# Designing a nanobody against a Bacteroidota sorting-domain protein

Target, a secretion system C-terminal sorting domain-containing protein from unclassified Bacteroidota: MSYNITFGINVITTGNENIFTEKQNISVFPNPSVTHTTINFSNPNNERFSLIIFNPIGQVVSKIDGIKNNSIRINTKDLKSGVYFFQLQNQYGIAGNGKFIRE

Starting nanobody (VHH), with residues counted straight along the chain: EVQLVESGGGLVQPGGSLRLSCAASDYTFSIYDMGWYRQAPGKGREFVAAILSDGYTVYADSVKGRFTISRDNSKNTVYLQMNSLRAEDTAVYYCAAMTDSGLPGYYWGQGTQVTVSS

Folding the sequences together gives this model.
């Protein structure tokens, strides 16, 4: 079994460290976005997530806390055209990430 | 590790054209989304254009219709064709390679100066 996790990876050791072996499946639609996009992800344990969105130069442009569902709709109408980045975080840290295009 | 080297900057009159090049040292260039950014004196860095690994392009509103980004994966090179240049386009232009880190630009070039002046 291979682990293809960009964030949220814990090192597997013989010590006392926690091991997280699952990678979030994240999809973004529509992408490119004009007025909105929806980020879909797995939440089988009903965790609370935060979503942080960064503009093309890495500045935070949105933070949405308290996400309990498995999707979040984002209003992109007032965002400038460009490539945007996001991080999905839970209580353990970054659980997933991605990017979307605003046209 | 990716090294990026920009070239093609210079002095040009308003309404003129320049073509910037960014050569990458990494043979895995084709997997990166690539972008151009710029920074004018006393201002923060600004997004200009991006070209994704699948060829999709996106532009800042201020350059749409005037600038064209392209890539040639066989040469590990990304280009920025800049037409109808204006004084406000004066800046140092930086090439960047974007990783899947959830953050913009992981690898950056040293920049090439573009000056638009009479």
């Amino acid at each position: 079994m291979s682990y293809n996790i960009t964030f949220g990876i814990n090192v597997i050791t013989t010590g006392n460290e926690n091991i997280f072996t699952e990678k979030q499946n994240i999809s973004v639609f529509p992408n490119p976005s004009v007025t909105h996009t929806t980020i879909n992800f797995s939440n089988p344990n009903n965790e609370r997530f935060s979503l942080i969105i960064f503009n093309p130069i890495g500045q935070v442009v949105s933070k949405i806390d308290g996400i309990k569902n498995n999707s979040i709709r984002i209003n992109t109408k007032d965002l400038k055209s460009g490539v945007y980045f996001f991080q999905l975080q839970n209580q353990y840290g970054i659980a997933g990430n991605g990017k979307f295009i605003r046209e | 590790e990716v090294q990026l080297v920009e070239s093609g900057g210079g002095l040009v009159q308003p309404g003129g054209s320049l073509r910037l090049s960014c050569a990458a040292s990494d043979y895995t260039f084709s997997i990166y989304d690539m972008g151009w950014y710029r920074q004018a004196p006393g201002k923060g860095r600004e997004f200009v254009a991006a070209i994704l690994s699948d060829g999709y392009t996106v532009y800042a509103d201020s350059v749409k219709g005037r600038f064209t980004i392209s890539r040639d994966n066989s040469k590990n090179t990304v280009y920025l064709q800049m037409n109808s240049l204006r004084a406000e386009d004066t800046a140092v232009y930086y090439c960047a390679a974007m990783t899947d880190s959830g953050l913009p630009g992981y690898y950056w070039g040293q920049g090439t100066q573009v000056t638009v002046s009479s």

Every structure and every verdict here is computed: a prediction model's score for the interface, not a laboratory assay, decided which design ranked higher.

## CDR2 beside the target's Ile101

The first design carried L52T. Leu52 sits in the binder's CDR2, where its side chain rested against the target's Ile101. The mutation was disfavored by the calculation, and the starting design remained the running best. The model gave no trustworthy placement for Thr52, so its contacts cannot be read. A likely reason is that threonine, smaller and more polar than leucine, offers less to a greasy neighbor such as Ile101.

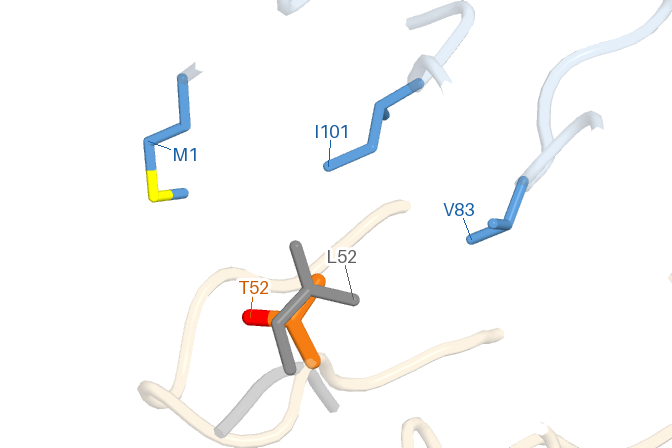
L52T in close-up, with the old side chain in gray, the new one in orange and the target's Met1, Val83 and Ile101 in blue. Each close-up shows one of several predicted models, with close polar atoms joined by dashes; the text follows the consensus of the predictions, so the two can differ.

## Along the CDR3 loop

The second design carried G105E. Gly105 lies late in the binder's CDR3 and had no steady contact with the target. The mutation ranked better than the starting design, so Glu105 was carried forward in the new running best. The new side chain made no steady contact either, so the contacts do not explain the gain. Glycine is the most flexible residue, and replacing it may have steadied the loop, but that is only a guess.

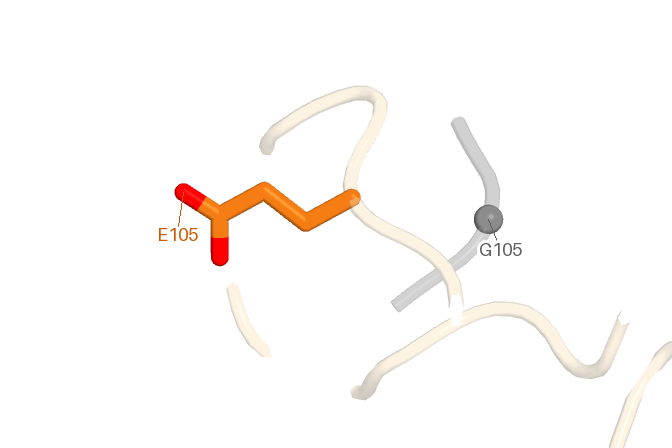
G105E in close-up, with the old binder laid onto the new pose; no target residue is close enough to be drawn.

The next design tested M98L, at the start of CDR3. Met98 lay against the target's Val83. With leucine there, the design was expected to be a weaker binder than the running best, which stayed unchanged. The predicted pose shifted: Leu98 moved to the target's Phe85, while the binder's Tyr106 lost its own contact with Phe85. Both side chains are hydrophobic, so the setback probably reflects how the differently shaped leucine fitted, not a loss of greasy character.

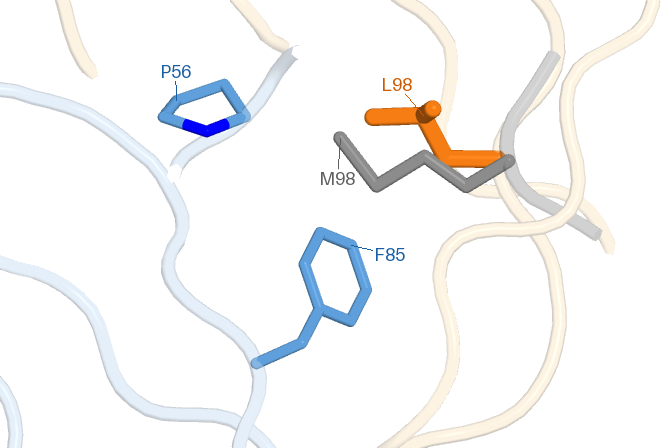
M98L in close-up, with the old binder laid onto the new pose and the target's Pro56 and Phe85 drawn.

Two CDR3 mutations came together in the following design, G102Y and Y106N. Gly102 only brushed the target's Phe86, Gln87 and Asn97. Tyr106 did more: its side chain hydrogen-bonded to the backbone of the target's Pro56 and rested on Phe85. The pair was inferior by the score, and neither mutation was kept. Tyr102 reached the target's Ile9, and Asn106 held the hydrogen bond to Pro56 but gave up Phe85. Elsewhere, the binder's Phe47 traded Pro56 for Ser81, Trp108 gained Ile57, Val58 let go of Gly82 and Asp61 lost its hydrogen bond to Ser81. A bulky ring in place of glycine may have disturbed the fit, though the pair cannot be separated.

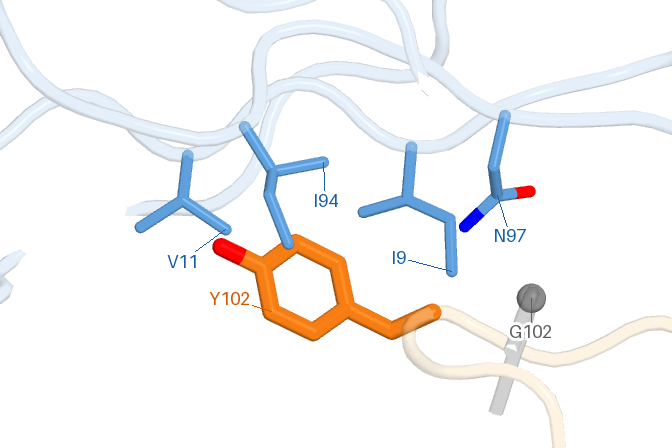
G102Y in close-up, with the target's Ile9, Val11, Ile94 and Asn97 drawn.

Another pair followed, G102Q with P104L. Gly102 had the same light touch on Phe86, Gln87 and Asn97, while the neighboring Pro104 nestled against the target's Phe54, Gly58 and Phe85. This design was predicted to bind far more weakly than the running best, which was retained. Neither new side chain could be placed with confidence. Leucine is as hydrophobic as proline, so lost greasiness is a poor explanation; proline's rigidity may matter more, but the two mutations were not tested apart.

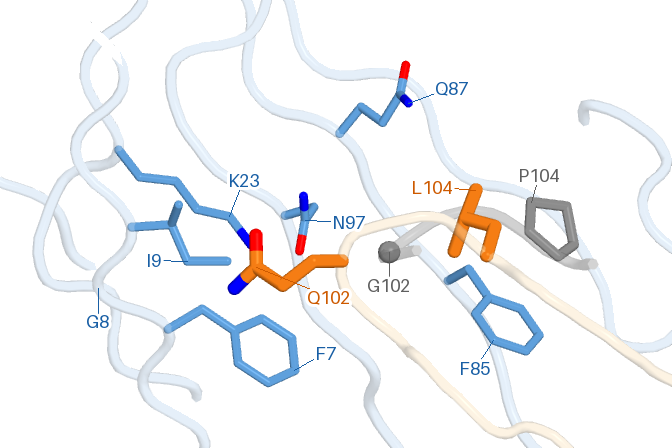
G102Q and P104L in close-up, with the variant laid onto the earlier design's pose and the target's Phe7, Gly8, Ile9, Lys23, Phe85, Gln87 and Asn97 drawn.

## Where CDR2 and CDR3 share the surface

V58I and P104A were tried together next. Val58, in CDR2, contacted the target's Ser81, Gly82 and Ile101, and Pro104 again covered Phe54, Gly58 and Phe85. The design ranked far worse, leaving the running best as it was. No reliable pose emerged for either replacement. Isoleucine is slightly larger than valine and alanine is smaller than proline, so either change could have upset a close fit; the result does not say which did.

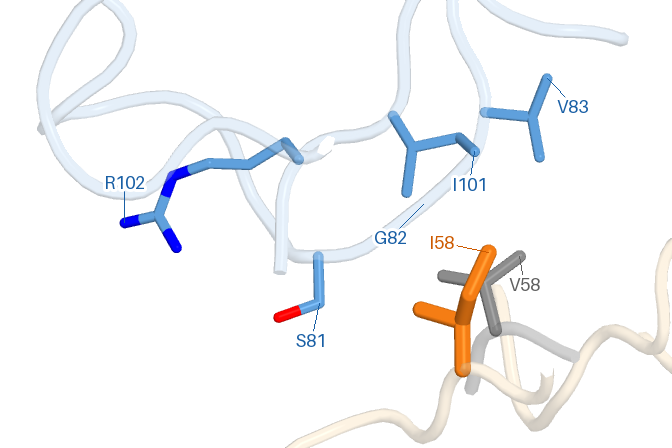
V58I in close-up, with the target's Ser81, Gly82, Val83, Ile101 and Arg102 drawn.

The next design combined D54S in CDR2 with G102Y in CDR3. Asp54 merely grazed the target's Tyr3, and Gly102 grazed Phe86, Gln87 and Asn97. The calculation disfavored the combination, and both mutations were dropped. In a shifted pose, Ser54 had no steady contact, while the backbone of Tyr102 hydrogen-bonded to the target's Gln87. Phe47 gained Ser81 and Tyr106 gained Pro56, but Val58 lost Gly82, Lys64 lost its hydrogen bond to Ser81, and Pro104 lost Gly58. Tyrosine's bulk at position 102 is again a plausible cause, although D54S may have contributed.

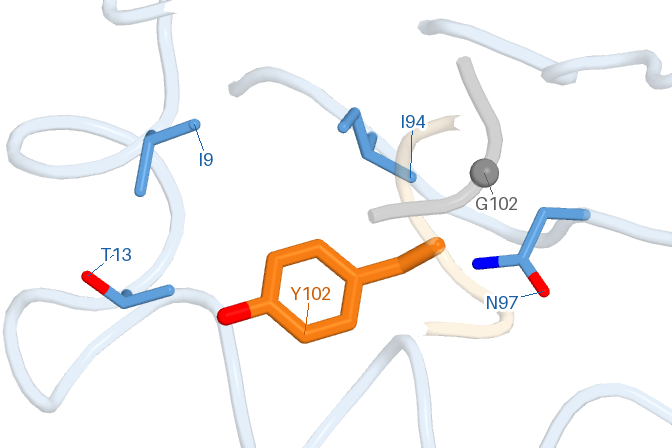
G102Y in close-up, with the old binder laid onto the new pose and the target's Ile9, Thr13, Ile94 and Asn97 drawn.

L103F came next, on its own. Leu103, in CDR3, lay against the target's Gln87. The mutation was expected to give a weaker binder, and leucine stayed in the running best. Phe103 found no steady contact with the target. Phe47 picked up Ser81, but Val58 lost Gly82 and Lys64 lost its hydrogen bond to Ser81. The likeliest reading is that the larger, flat ring did not fit the space that leucine had used.

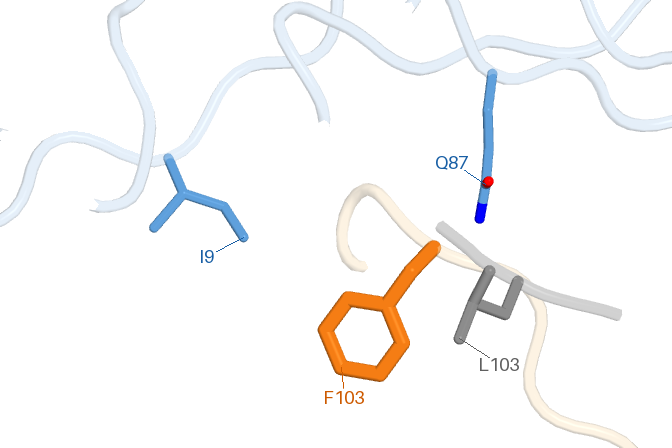
L103F in close-up, with the target's Ile9 and Gln87 drawn.

## Charged partners: the target's Lys99 and Glu103

One design carried D33N in CDR1 and Y56F in CDR2. Asp33 formed a salt bridge with the target's Lys99. Tyr56 lay across Met1, Pro32, Ile101 and Glu103 of the target and also hydrogen-bonded to Glu103. Against the running best, which did not change, this design was far inferior by the score. The model could not place either new side chain reliably. Asparagine lacks aspartate's charge and phenylalanine lacks tyrosine's hydroxyl, so both polar links were probably weakened, in shares that remain unknown.

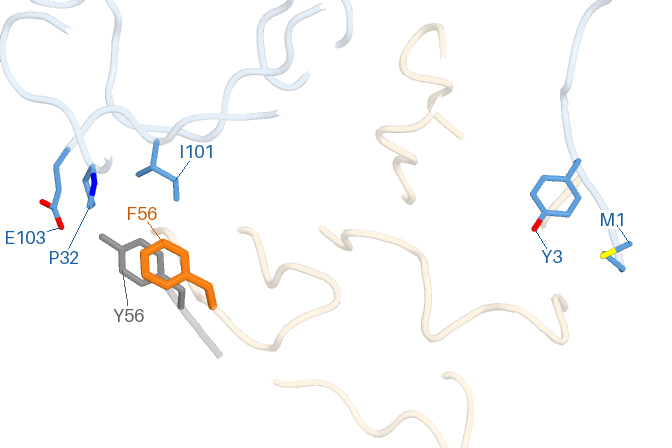
Y56F in close-up, with the target's Met1, Tyr3, Pro32, Ile101 and Glu103 drawn.

D33R then changed position 33 alone, replacing the aspartate that was paired with the target's Lys99. It was predicted to bind far more tightly to nothing new and far more weakly overall, so Asp33 was kept. Arg33 had no dependable placement. The chemistry offers a simple inference: arginine and lysine are both positive, and an attraction had become a repulsion.

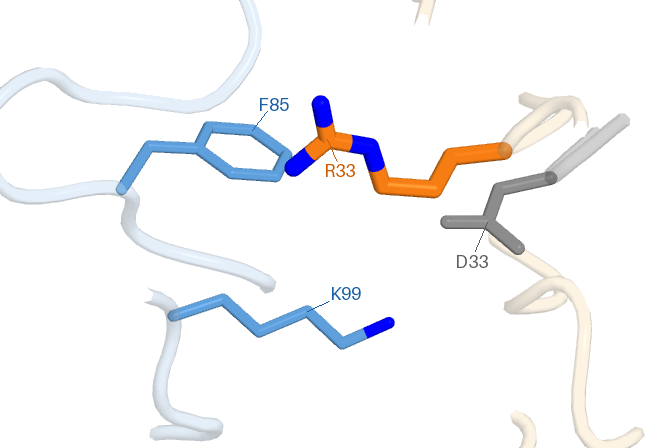
D33R in close-up, with the target's Phe85 and Lys99 drawn.

## CDR3's glycine and the edge of CDR2

G102A tested position 102 by itself. Gly102 still only skimmed the target's Phe86, Gln87 and Asn97. Even this small mutation ranked worse, and glycine remained. Ala102 could not be placed confidently. Since alanine adds just a methyl group, the spot may have little room, or may need glycine's flexibility.

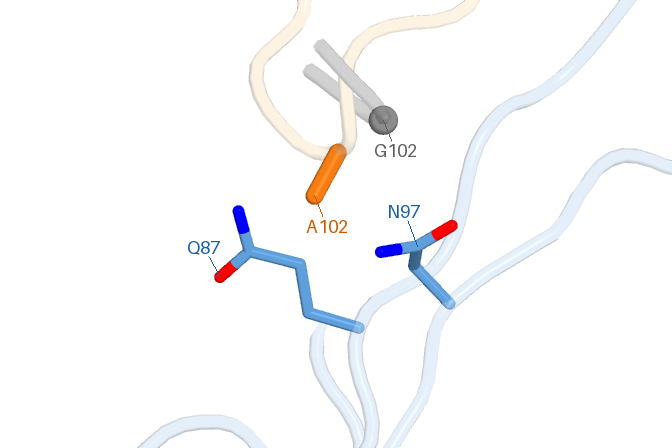
G102A in close-up, with the target's Gln87 and Asn97 drawn.

Y59F removed a hydroxyl at the edge of CDR2, where Tyr59 had no more than a light touch on the target's Ser81. The score barely separated the two designs, and the running best kept its tyrosine. Phe59 touched Ser81 just as lightly, which suggests that the hydroxyl contributed little here.

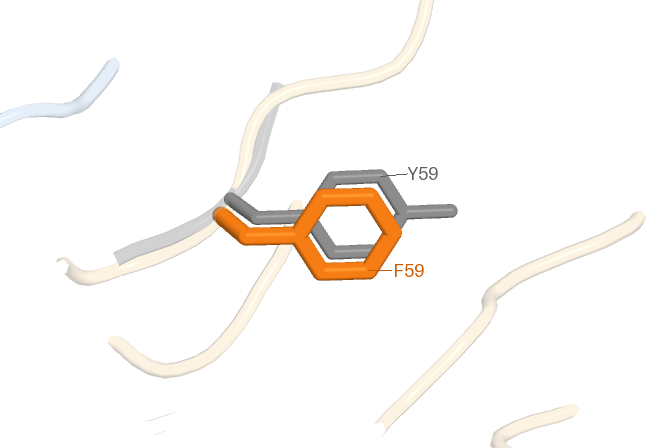
Y59F in close-up; no target residue is close enough to be drawn.

## CDR3 against Pro56, Val83 and Phe85

The next design paired T99L with Y106T, both in CDR3. Thr99 had no steady contact with the target. Tyr106 hydrogen-bonded through its side chain to the backbone of Pro56 and rested on Phe85. Together the mutations were superior by the score, and both entered the new running best. Leu99 now brushed Phe85, while Thr106 kept the hydrogen bond and lay against Pro56. Around them, Arg45 gained Ile57, Met98 gained Pro56 and Phe47 exchanged Pro56 for Ser81; Tyr56 lost Ile101 and Val58 lost Gly82. A hydrophobic leucine near Phe85 and a smaller residue at 106 may both have suited the surface, but the credit cannot be divided.

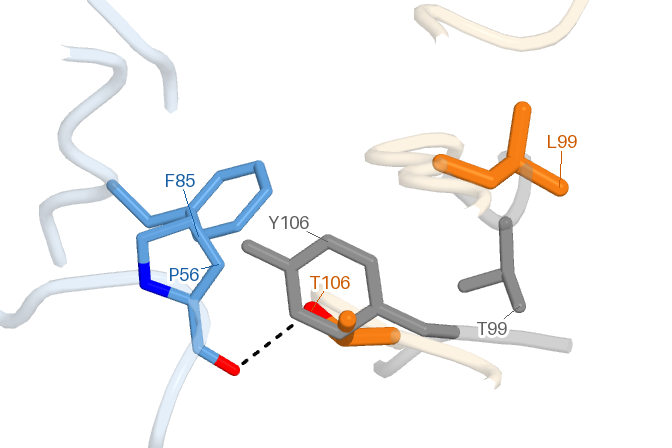
T99L and Y106T in close-up, with the target's Pro56 and Phe85 drawn.

M98L was then tried again, now beside Leu99 and Thr106. Met98 was touching the target's Pro56 and Val83. On this background the mutation was predicted to bind more tightly, and Leu98 joined the running best. It kept both contacts, and its backbone gained a hydrogen bond to Lys99. Asp33 also came to rest against Lys99, while Asp100 gained a backbone hydrogen bond to Asn97 and a side-chain one to the backbone of Lys99. The same mutation had ranked worse before T99L and Y106T, so its value appears to depend on the surrounding loop.

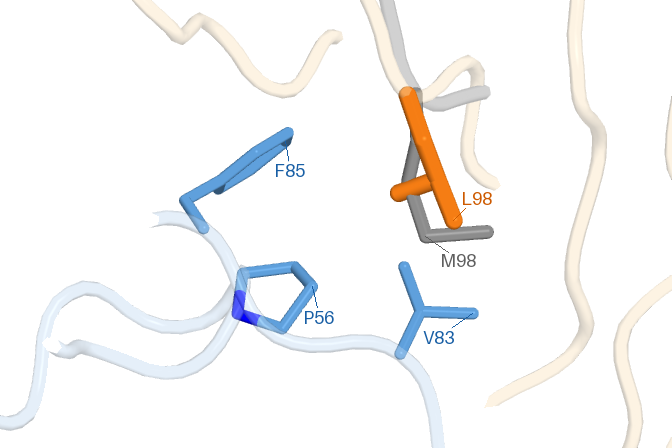
M98L in close-up, with the target's Pro56, Val83 and Phe85 drawn.

P104A followed as a single mutation. Pro104 now contacted the target's Phe54, Phe85, Gln87 and Asn97. The change was disfavored by the calculation, and proline was retained. Ala104 still met Phe54 and Phe85 but no longer reached Gln87 or Asn97. Asp33 lost its packing against Lys99, Asp100 its hydrogen bond to the Lys99 backbone, and Leu103 its contact with Ile94. Alanine's smaller surface probably accounts for part of this.

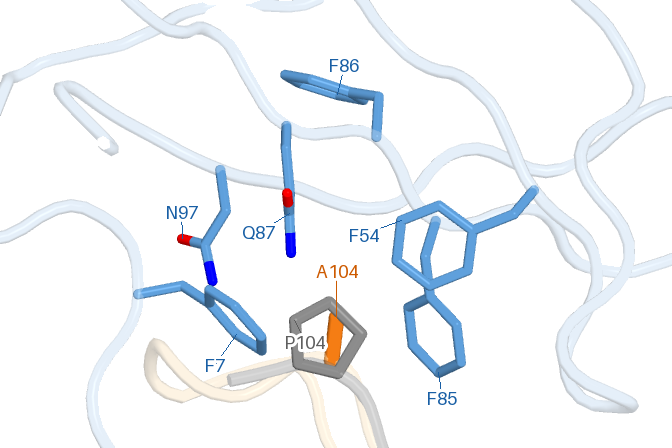
P104A in close-up, with the target's Phe7, Phe54, Phe85, Phe86, Gln87 and Asn97 drawn.

## CDR1's outer edge and the Lys99 cluster

I31D placed a charge in CDR1, where Ile31 had no steady contact with the target. The design ranked level with the running best and was not carried forward. Asp31 made no steady contact either. Tyr56 regained Ile101, while Asp33 lost its packing against Lys99 and Leu103 lost Ile94. The position seems to lie too far from the target to matter much.

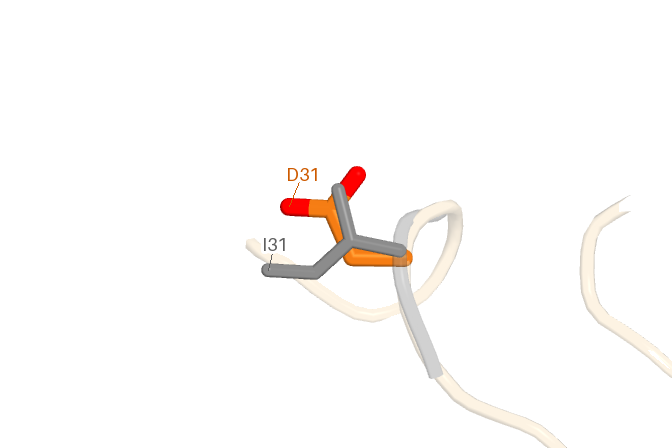
I31D in close-up; no target residue is close enough to be drawn.

The last design joined L98Q to D100S. Leu98 covered the target's Pro56 and Val83, with its backbone hydrogen-bonded to Lys99. Asp100 lay against Phe85, Gly98 and Lys99, formed a salt bridge with Lys99, and hydrogen-bonded to Asn97 through its backbone and to the Lys99 backbone through its side chain. The pair was expected to be a weaker binder, and neither mutation was kept. Gln98 moved to Phe85, and Ser100 retained only a backbone hydrogen bond to Lys99. Leu99 gained a similar bond and Trp108 gained Pro56, but Asp33 lost its packing on Lys99, Tyr37 lost Ile57, and Gly102 lost its backbone bond to Asn97. Serine cannot replace aspartate's charge, and glutamine is more polar than leucine; either could have hurt.

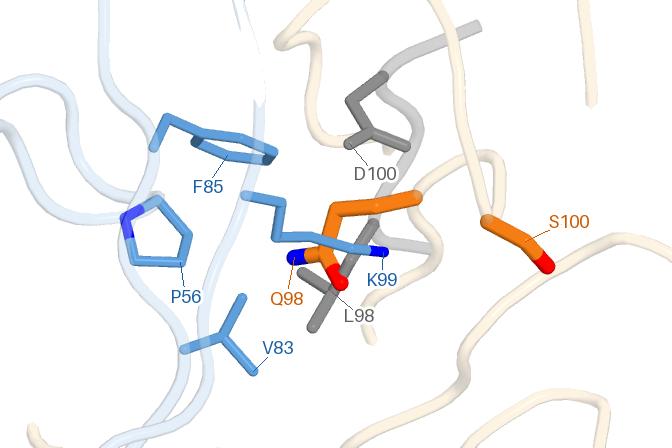
L98Q and D100S in close-up, with the old binder laid onto the new pose and the target's Pro56, Val83, Phe85 and Lys99 drawn.

The overall best was therefore the design carrying M98L, T99L, G105E and Y106T. It ranked far better than the starting design, with moderate confidence in its predicted interface.

Final nanobody: EVQLVESGGGLVQPGGSLRLSCAASDYTFSIYDMGWYRQAPGKGREFVAAILSDGYTVYADSVKGRFTISRDNSKNTVYLQMNSLRAEDTAVYYCAALLDSGLPETYWGQGTQVTVSS

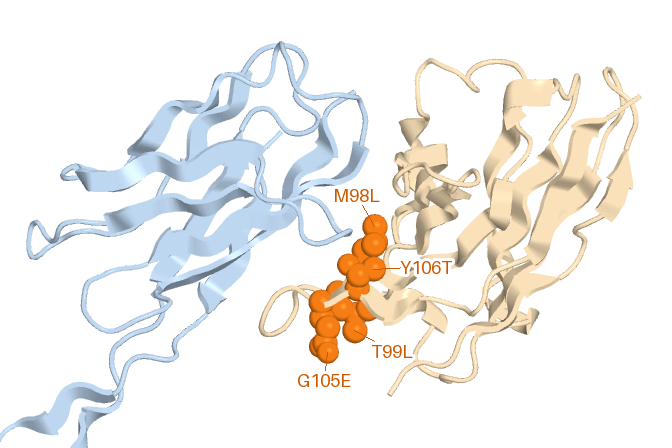
The whole final complex, with the target in pale blue, the binder in pale orange and the side chains that differ from the start shown as orange spheres.

## What this target wants from a binder

The predictions favor negative charge facing the target's Lys99. Asp33 is the clearest case, since arginine there ranked far worse by itself; Asp100 appears to help, but was tested only alongside a change at 98. Tyr56 is probably worth keeping for its contacts with Pro32 and Glu103, with similar doubt, because its one mutation came with D33N.

Hydrophobic side chains suit the surface around Ile101, Pro56, Val83 and Phe85. Leucine was favored over threonine at 52. At 98, leucine was favored only once Leu99 and Thr106 were present, so neighboring residues should be considered together. Position 106 can apparently do without an aromatic ring, provided that the rest of the loop suits it.

CDR3 also needs the right shapes. The predictions favor glycine at 102, leucine at 103 and proline at 104, and advise against extra bulk at 102, a phenylalanine at 103 or a trimmed side chain at 104. Valine at 58 is a cautious choice, as isoleucine was tried only with P104A. Glu105 was favored for reasons that the contacts do not show, while positions 31 and 59 tolerated the changes tried. Whether any of these designs truly binds remains unknown.